Student: What catches my eye on this target, a DUF1317 family protein from Budviciaceae, is a phenylalanine in the middle of a helix, with a tyrosine and leucines nearby. Here are the two chains we start from.
Target: MKSSHDKITVGLVTLPYSQISAGWITPDRRIIKNPIAAQNHAEKLNIQQSNKWEQYEKDFLMLVAGEMSIGKIAEKLERTPADIRNMGKRIGAKFR
Starting binder, an 88-residue minibinder: MEEIIKELIKILKESLKKDSEGSRGFIQVLQALAELLLKAIESGNAEKLEKIISLLDYMDKHTDREDLKIIIKILKEIAEEAIKEVEQ

Computed backbone of the complex, before any changes:
């Protein structure tokens, strides 16, 4: 069975492999030596990064909330309607 | 001006199909903003046009991709010209 000694990439996340530590380096500088655990960690981080709201997304939401339905906004930003509603509440957006 | 915006929307849609994952959200918002610009021009809504320009300015300062900066600049110029026509 071939184990990977290469970096792990999942969507927006890359975990580099350290030859010295014989494991993958997390963004908080821990080492994960088990490749299945490293893959699972990268997948979790990718979900977290994918859910991060950039300021231009928030600004767009504020711009269109009064005239575009939550479902349409969710489609444009590739987020769930629940995410749109929650962020709108946080930033004070008034949905139509 | 409407024809140019439609062509830029087409270009942005094609970029989404081929883009690296690091720019996808940015390109999606830019494409949606271009669609919103088209509607704001049709309605003559100067307030919306000004808000679109402000967001385009922010986005220009938050990308290092020159191809996207060119698209942003063109959209801004069109929006600024549209405001002049509404206010006359």
């Amino acid at each position: 069975m071939k184990s990977s000694h290469d970096k792990i990439t999942v969507g927006l996340v890359t975990l580099p492999y350290s030859q010295i530590s014989a494991g993958w380096i997390t963004p908080d500088r821990r080492i994960i030596k088990n490749p299945i655990a490293a893959q699972n960690h990268a997948e979790k981080l990718n979900i977290q990064q994918s859910n991060k709201w950039e300021q231009y997304e928030k600004d767009f939401l504020m711009l269109v909330a009064g005239e575009m339905s939550i479902g349409k906004i969710a489609e444009k930003l590739e987020r769930t309607p629940a995410d749109i509603r929650n962020m709108g509440k946080r930033i004070g957006a008034k949905f139509r | 001006m409407e024809e140019i915006i439609k062509e830029l929307i087409k270009i942005l849609k094609e970029s989404l199909k081929k883009d690296s994952e690091g720019s996808r959200g940015f390109i999606q918002v830019l494409q949606a903003l271009a669609e919103l610009l088209l509607k704001a021009i049709e309605s003559g809504n100067a307030e919306k046009l000004e808000k679109i320009i402000s967001l385009l300015d922010y986005m220009d300062k938050h990308t290092d991709r020159e191809d996207l900066k060119i698209i942003i600049k063109i959209l801004k110029e069109i929006a600024e010209e549209a405001i002049k026509e509404v206010e006359q």
How does the binder meet that phenylalanine?

Tutor: Bear in mind that the structures and the binding outcomes we discuss are all computed; nothing here has been measured. In the model, target F60 is met by V29 and A32 on the binder's helix 2 and by L55 on its helix 3. Around it, binder F26, Y58 and M59 pack on target Y56, while L36, K48 and K51 reach target L63. Charges frame the site: binder R24 pairs with target E78, E35 with K76, and K48 with E67.

Student: Take A32->F on helix 2 together with K48->W on helix 3. How should that mutant rank against the starting design?

Tutor: Far below it, by prediction. A32 packs on target F60 and K76, while K48 packs on L63, hydrogen-bonds to its backbone and pairs with E67. The mutant has no reliable modelled pose, so its new contacts can't be read. Phenylalanine may be too bulky for the alanine's place, or the lost lysine charge may matter; the pair doesn't say which. The starting design remains the current lead.

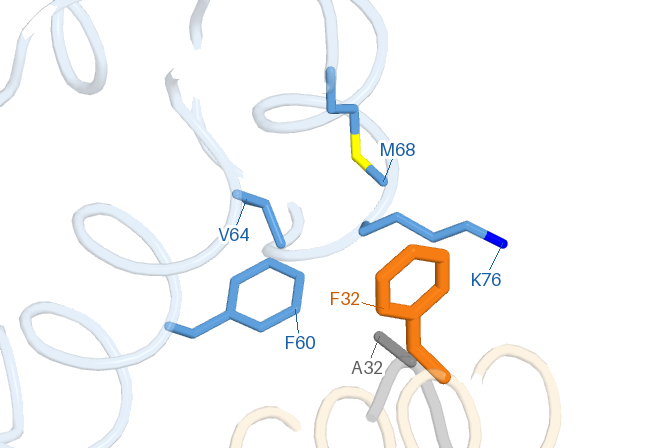
A32->F beside target F60, V64, M68 and K76, with the old side chain gray, the new one orange and the target blue. The close-ups each come from a single predicted structure, whose polar contacts are dashed; the text counts only contacts that most of the models share.

Student: Next, L33->A alone, also on helix 2. What is the net effect on binding?

Tutor: A large net loss, as predicted. L33 makes only light contact with target F60 and L63, and the mutant again lacks a dependable pose. Alanine gives up much of leucine's nonpolar bulk, which probably hurts, though such slight contacts don't explain so big a drop. The lead is unchanged.

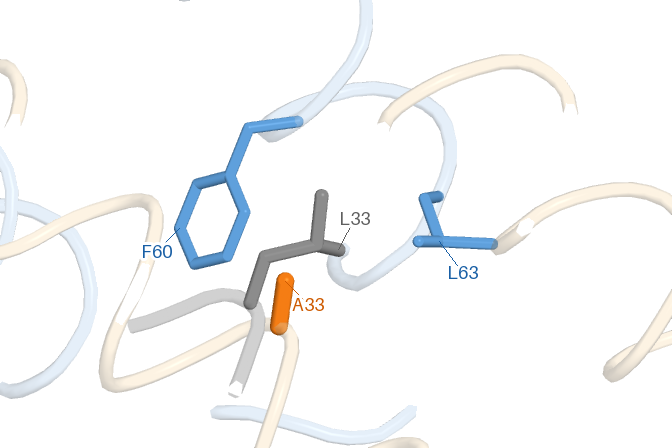
L33->A near target F60 and L63.

Student: Suppose L33->A is joined by K51->L on helix 3. How is binding affected?

Tutor: Very negatively, in the predictions. K51 packs on target L63, where leucine looks plausible on polarity alone. But L33->A is costly by itself, so this mutant can't tell us whether K51->L helps or harms. No trustworthy pose shows its contacts, and the lead stays put.

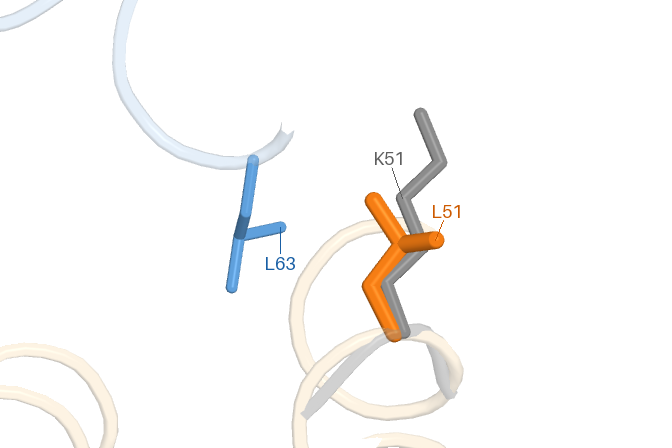
K51->L laid onto the earlier design's pose, near target L63.

Student: Now L36->F, a single replacement on helix 2. Where does it rank?

Tutor: Above the current lead, by prediction. L36 packs on target L63 and V64; F36 keeps both and adds E67. Binder K48 shifts too, giving up its packing and backbone hydrogen bond at L63 but packing on E67, with their salt bridge intact. The larger aromatic side chain likely covers more of the nonpolar surface. F36 is carried forward in the new lead.

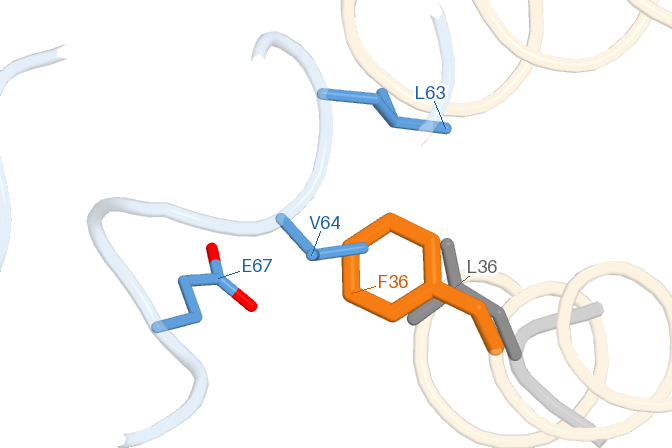
L36->F against target L63, V64 and E67.

Student: Onto that lead go three helix 2 replacements: G25->M, V29->L and A32->W. What is the net effect?

Tutor: A large net loss is predicted. G25 only brushes target Y56, V29 packs on Y56, E57 and F60, and A32 sits on F60 and K76. All three new side chains are bigger, so crowding is a fair guess, but the model gives no firm pose to confirm it or to single one out. The F36 design stays in front.

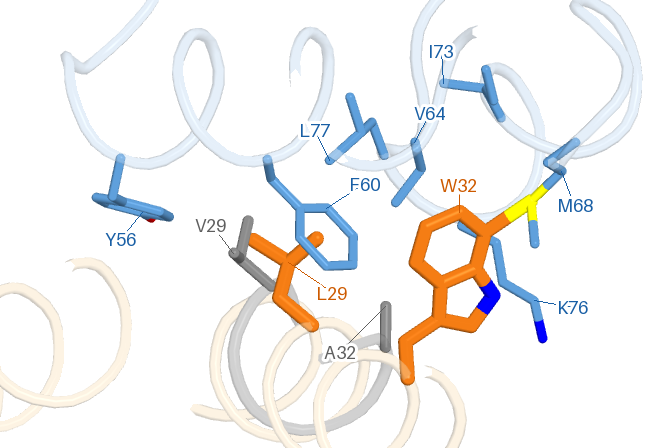
V29->L and A32->W near target Y56, F60, K76 and L77.

Student: Does L33->A fare differently now that F36 is present? How is binding affected?

Tutor: Strongly negatively again, according to the prediction. L33 still has only faint contact with target F60 and L63, and the mutant's pose can't be trusted. The loss of nonpolar bulk remains the likeliest reason, and F36 doesn't make up for it. The lead holds.

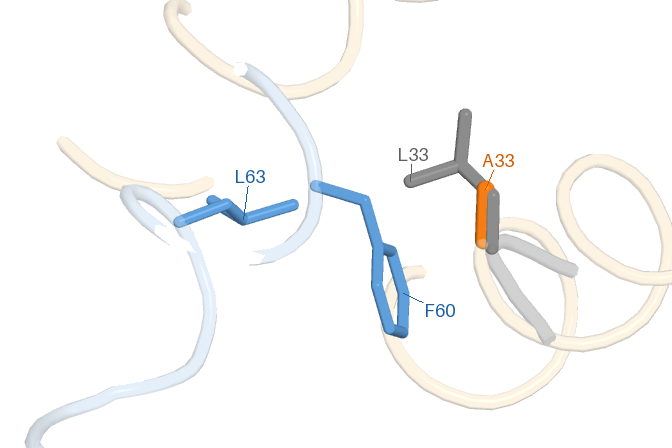
L33->A in the F36 design, near target F60 and L63.

Student: Two subtle replacements, then: V29->I on helix 2 and L55->V on helix 3. How should this mutant rank?

Tutor: Far below the lead, as modelled. V29 packs on target Y56, E57 and F60, and L55 on Y56, D59 and F60. Both replacements stay nonpolar, so a change of size, one side chain longer and the other shorter, is the plausible culprit. Without a reliable pose, neither can be blamed separately. Nothing is carried forward.

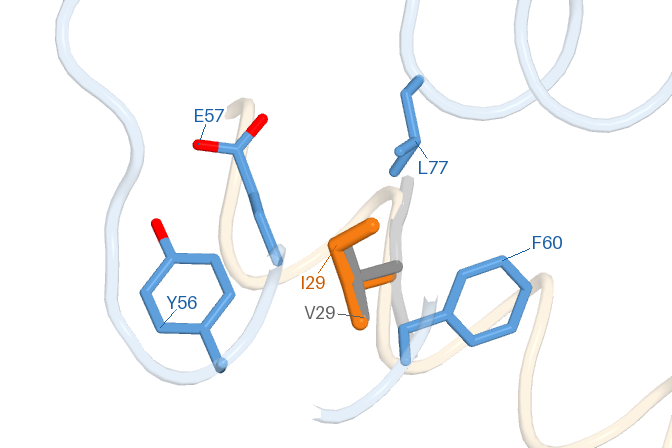
V29->I near target Y56, E57, F60 and L77.

Student: What is the net effect of adding two arginines, I11->R on helix 1 and Q28->R on helix 2?

Tutor: A net gain in predicted binding. Position 11 has no steady target contact before or after. Q28 packs on target E78 and hydrogen-bonds to it; R28 instead forms a salt bridge with E78 and also packs on K76 and L77. Opposite charges probably favor R28, though no mutant tests it apart from I11->R. Both arginines join F36 in the new lead.

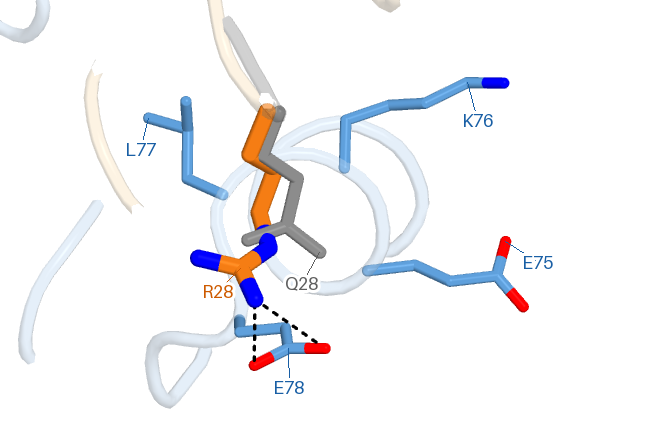
Q28->R near target E75, K76, L77 and E78.

Student: Now A32->L and E35->A on helix 2, with L55->V on helix 3. How is binding affected?

Tutor: Negatively, by a plain margin in the prediction. This time there is a pose to read. L32 keeps A32's contacts with target F60 and K76, but A35 loses the salt bridge to K76, and V55 holds D59 while losing Y56 and F60. Elsewhere, binder I52 gains L63, while R28 loses K76, V29 loses F60 and Y58 loses Y56. The lost charge pair and nonpolar packing likely outweigh that one gain, but the shares can't be divided. The lead stands.

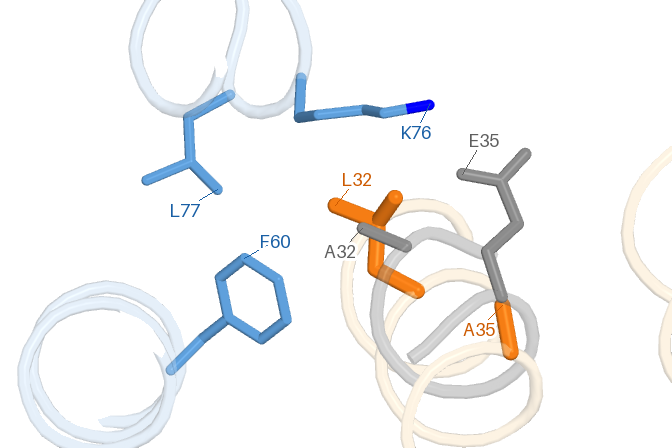
A32->L and E35->A near target F60, K76 and L77.

Student: And V29->N with L33->Y, both on helix 2? Where does that mutant rank?

Tutor: Far below the lead, by prediction. V29 packs on target Y56, E57 and F60; L33 lightly touches F60 and L63. Asparagine brings a polar amide to a largely nonpolar patch, a likely handicap, but tyrosine changes at the same time and no sound pose separates them. The lead is kept.

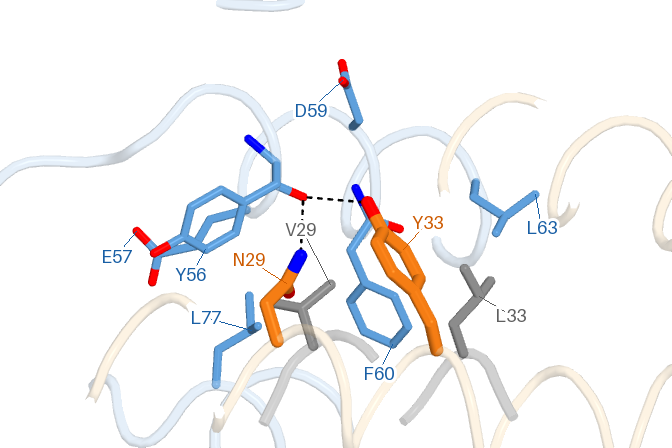
V29->N and L33->Y near target Y56, F60, L63 and L77.

Student: What is the net effect of R28->V on helix 2 plus M59->E on helix 3?

Tutor: A large net loss, the model suggests. R28 has its salt bridge with target E78 and packing on K76 and L77, while M59 packs on Y56. Valine can't carry the arginine's charge, and glutamate puts a charge where a nonpolar side chain was. Either could be responsible; no confident pose decides it. The lead survives.

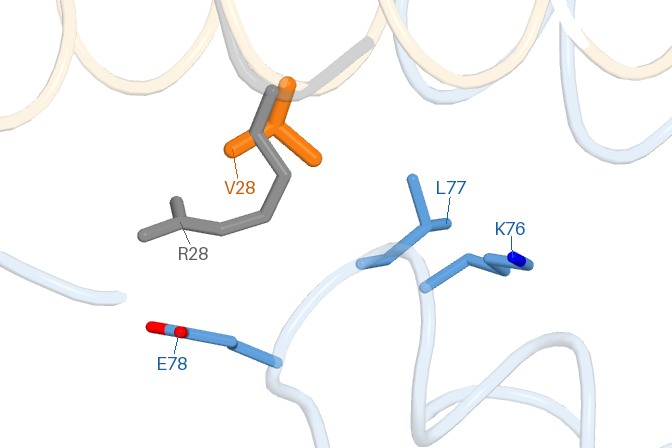
R28->V laid onto the earlier design's pose, near target K76, L77 and E78.

Student: Let's try V29->N again, now with K48->R and K51->W on helix 3. How is binding affected?

Tutor: Very negatively, as predicted. V29 loses its nonpolar side chain again. K48 pairs with target E67, and arginine would keep that positive charge; K51 packs on L63, and tryptophan would drop its charge. Asparagine's polarity is a reasonable suspect, having also been present in the previous poor V29 mutant, but it has never been tested alone. There is no usable pose, and no change of lead.

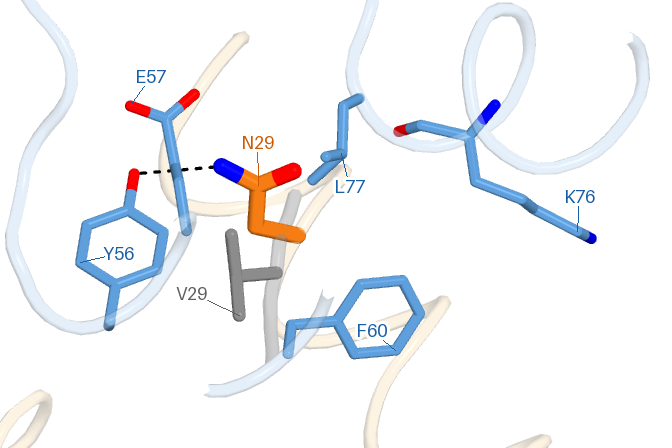
V29->N near target Y56, E57, F60 and L77.

Student: How should A32->W with K51->M rank?

Tutor: Far below the lead, in the prediction. A32 packs on target F60 and K76, and K51 on L63. Tryptophan is much larger than alanine, so poor fit is a sensible inference, though methionine also removes a charge at position 51. The contacts of the mutant can't be modelled with confidence. The lead remains.

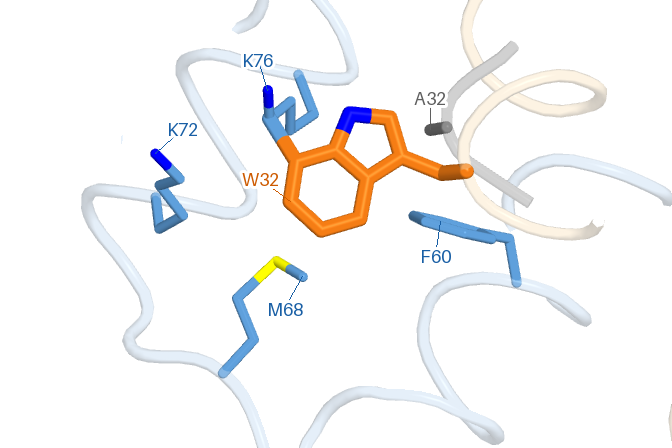
A32->W near target F60, M68, K72 and K76.

Student: H62->Q, alone on helix 3: what is the net effect?

Tutor: Essentially none is predicted. Neither H62 nor Q62 has a steady contact with the target, which fits the flat result. The lead keeps H62.

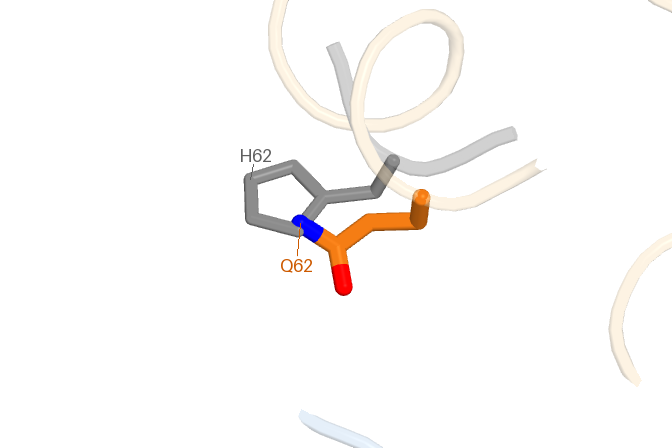
H62->Q, with no target residue close enough to be drawn.

Student: Then H62->Q returns with V29->T on helix 2 and K51->R on helix 3. How is binding affected?

Tutor: Positively, by prediction. V29 packs on target Y56, E57 and F60; T29 keeps Y56 and F60 and exchanges E57 for L77. R51 still packs on L63, and binder L33 now packs properly on F60. Threonine is close to valine in size and keeps a methyl group, which may be why it is tolerated. Q62 was neutral alone, so the gain probably lies with T29, R51 or both. All three replacements enter the new lead.

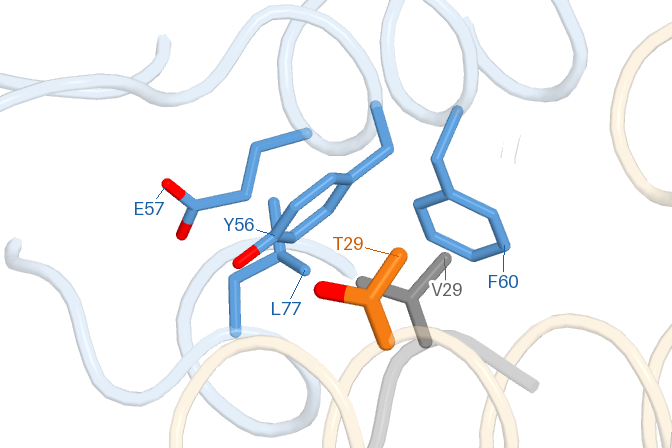
V29->T near target Y56, E57, F60 and L77.

Student: On that lead, A32->G and L33->A, neighbors on helix 2. Where does this mutant rank?

Tutor: Far below, as modelled. A32 packs on target F60 and K76, and L33 on F60; G32 and A33 leave only faint contact. Binder R24 gains packing on E78, while R28 trades its hydrogen bond to the L77 backbone for ones to the E75 and K76 backbones and no longer packs on L77. Lost nonpolar surface against F60 is the likely cost, and L33->A was harmful alone before. The lead is unchanged.

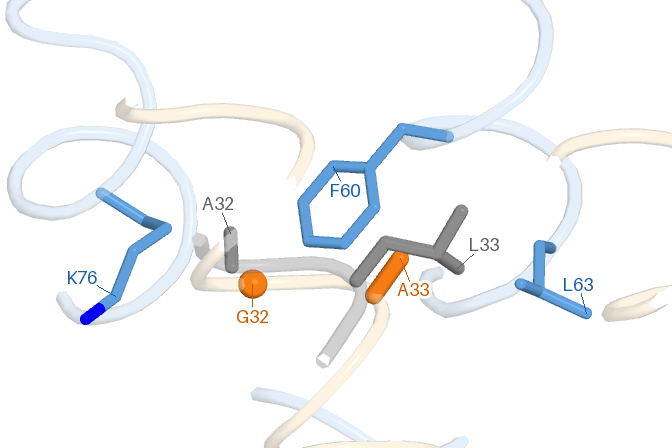
A32->G and L33->A near target F60, L63 and K76.

Student: So which design is the overall best?

Tutor: The one carrying I11->R, Q28->R, V29->T, L36->F, K51->R and H62->Q. It is predicted to bind far better than the starting design.
Best design: MEEIIKELIKRLKESLKKDSEGSRGFIRTLQALAEFLLKAIESGNAEKLERIISLLDYMDKQTDREDLKIIIKILKEIAEEAIKEVEQ

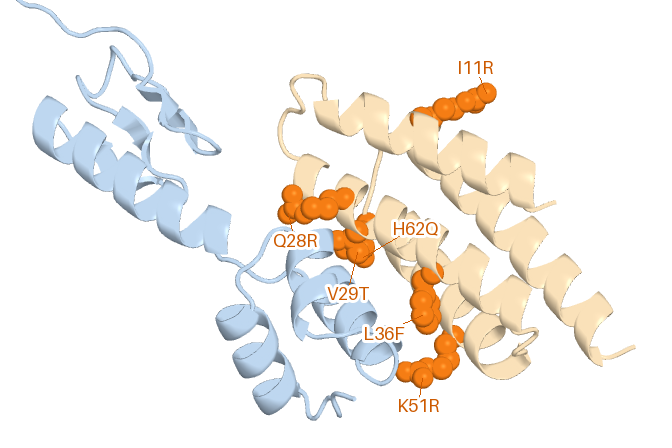
The whole final complex, with the target pale blue, the binder pale orange and the changed side chains as orange spheres.

Student: What does this target want from a binder, then?

Tutor: The predictions favor a nonpolar center with charges around it. On helix 2, keep alanine at 32, facing target F60 and K76: phenylalanine, tryptophan, leucine and glycine all appear in losing mutants, though never alone. Keep leucine at 33, since alanine there is costly even by itself. Position 36 wants a large aromatic against L63 and V64, the clearest single gain. Position 29 seems to suit a small side chain with a methyl group, such as threonine; asparagine, leucine and isoleucine appear only in losing company.

For charge, arginine at 28 and 24 suits target E78, glutamate at 35 suits K76, and lysine at 48 suits E67. On helix 3, arginine or lysine at 51 can pack on L63, while nonpolar replacements there remain unproven because they always came with other changes. Leucine at 55, and F26, Y58 and M59 around Y56, are best left nonpolar or aromatic. Above all, avoid trimming L33, and be wary of crowding A32 or stripping the charges that face E78 and K76.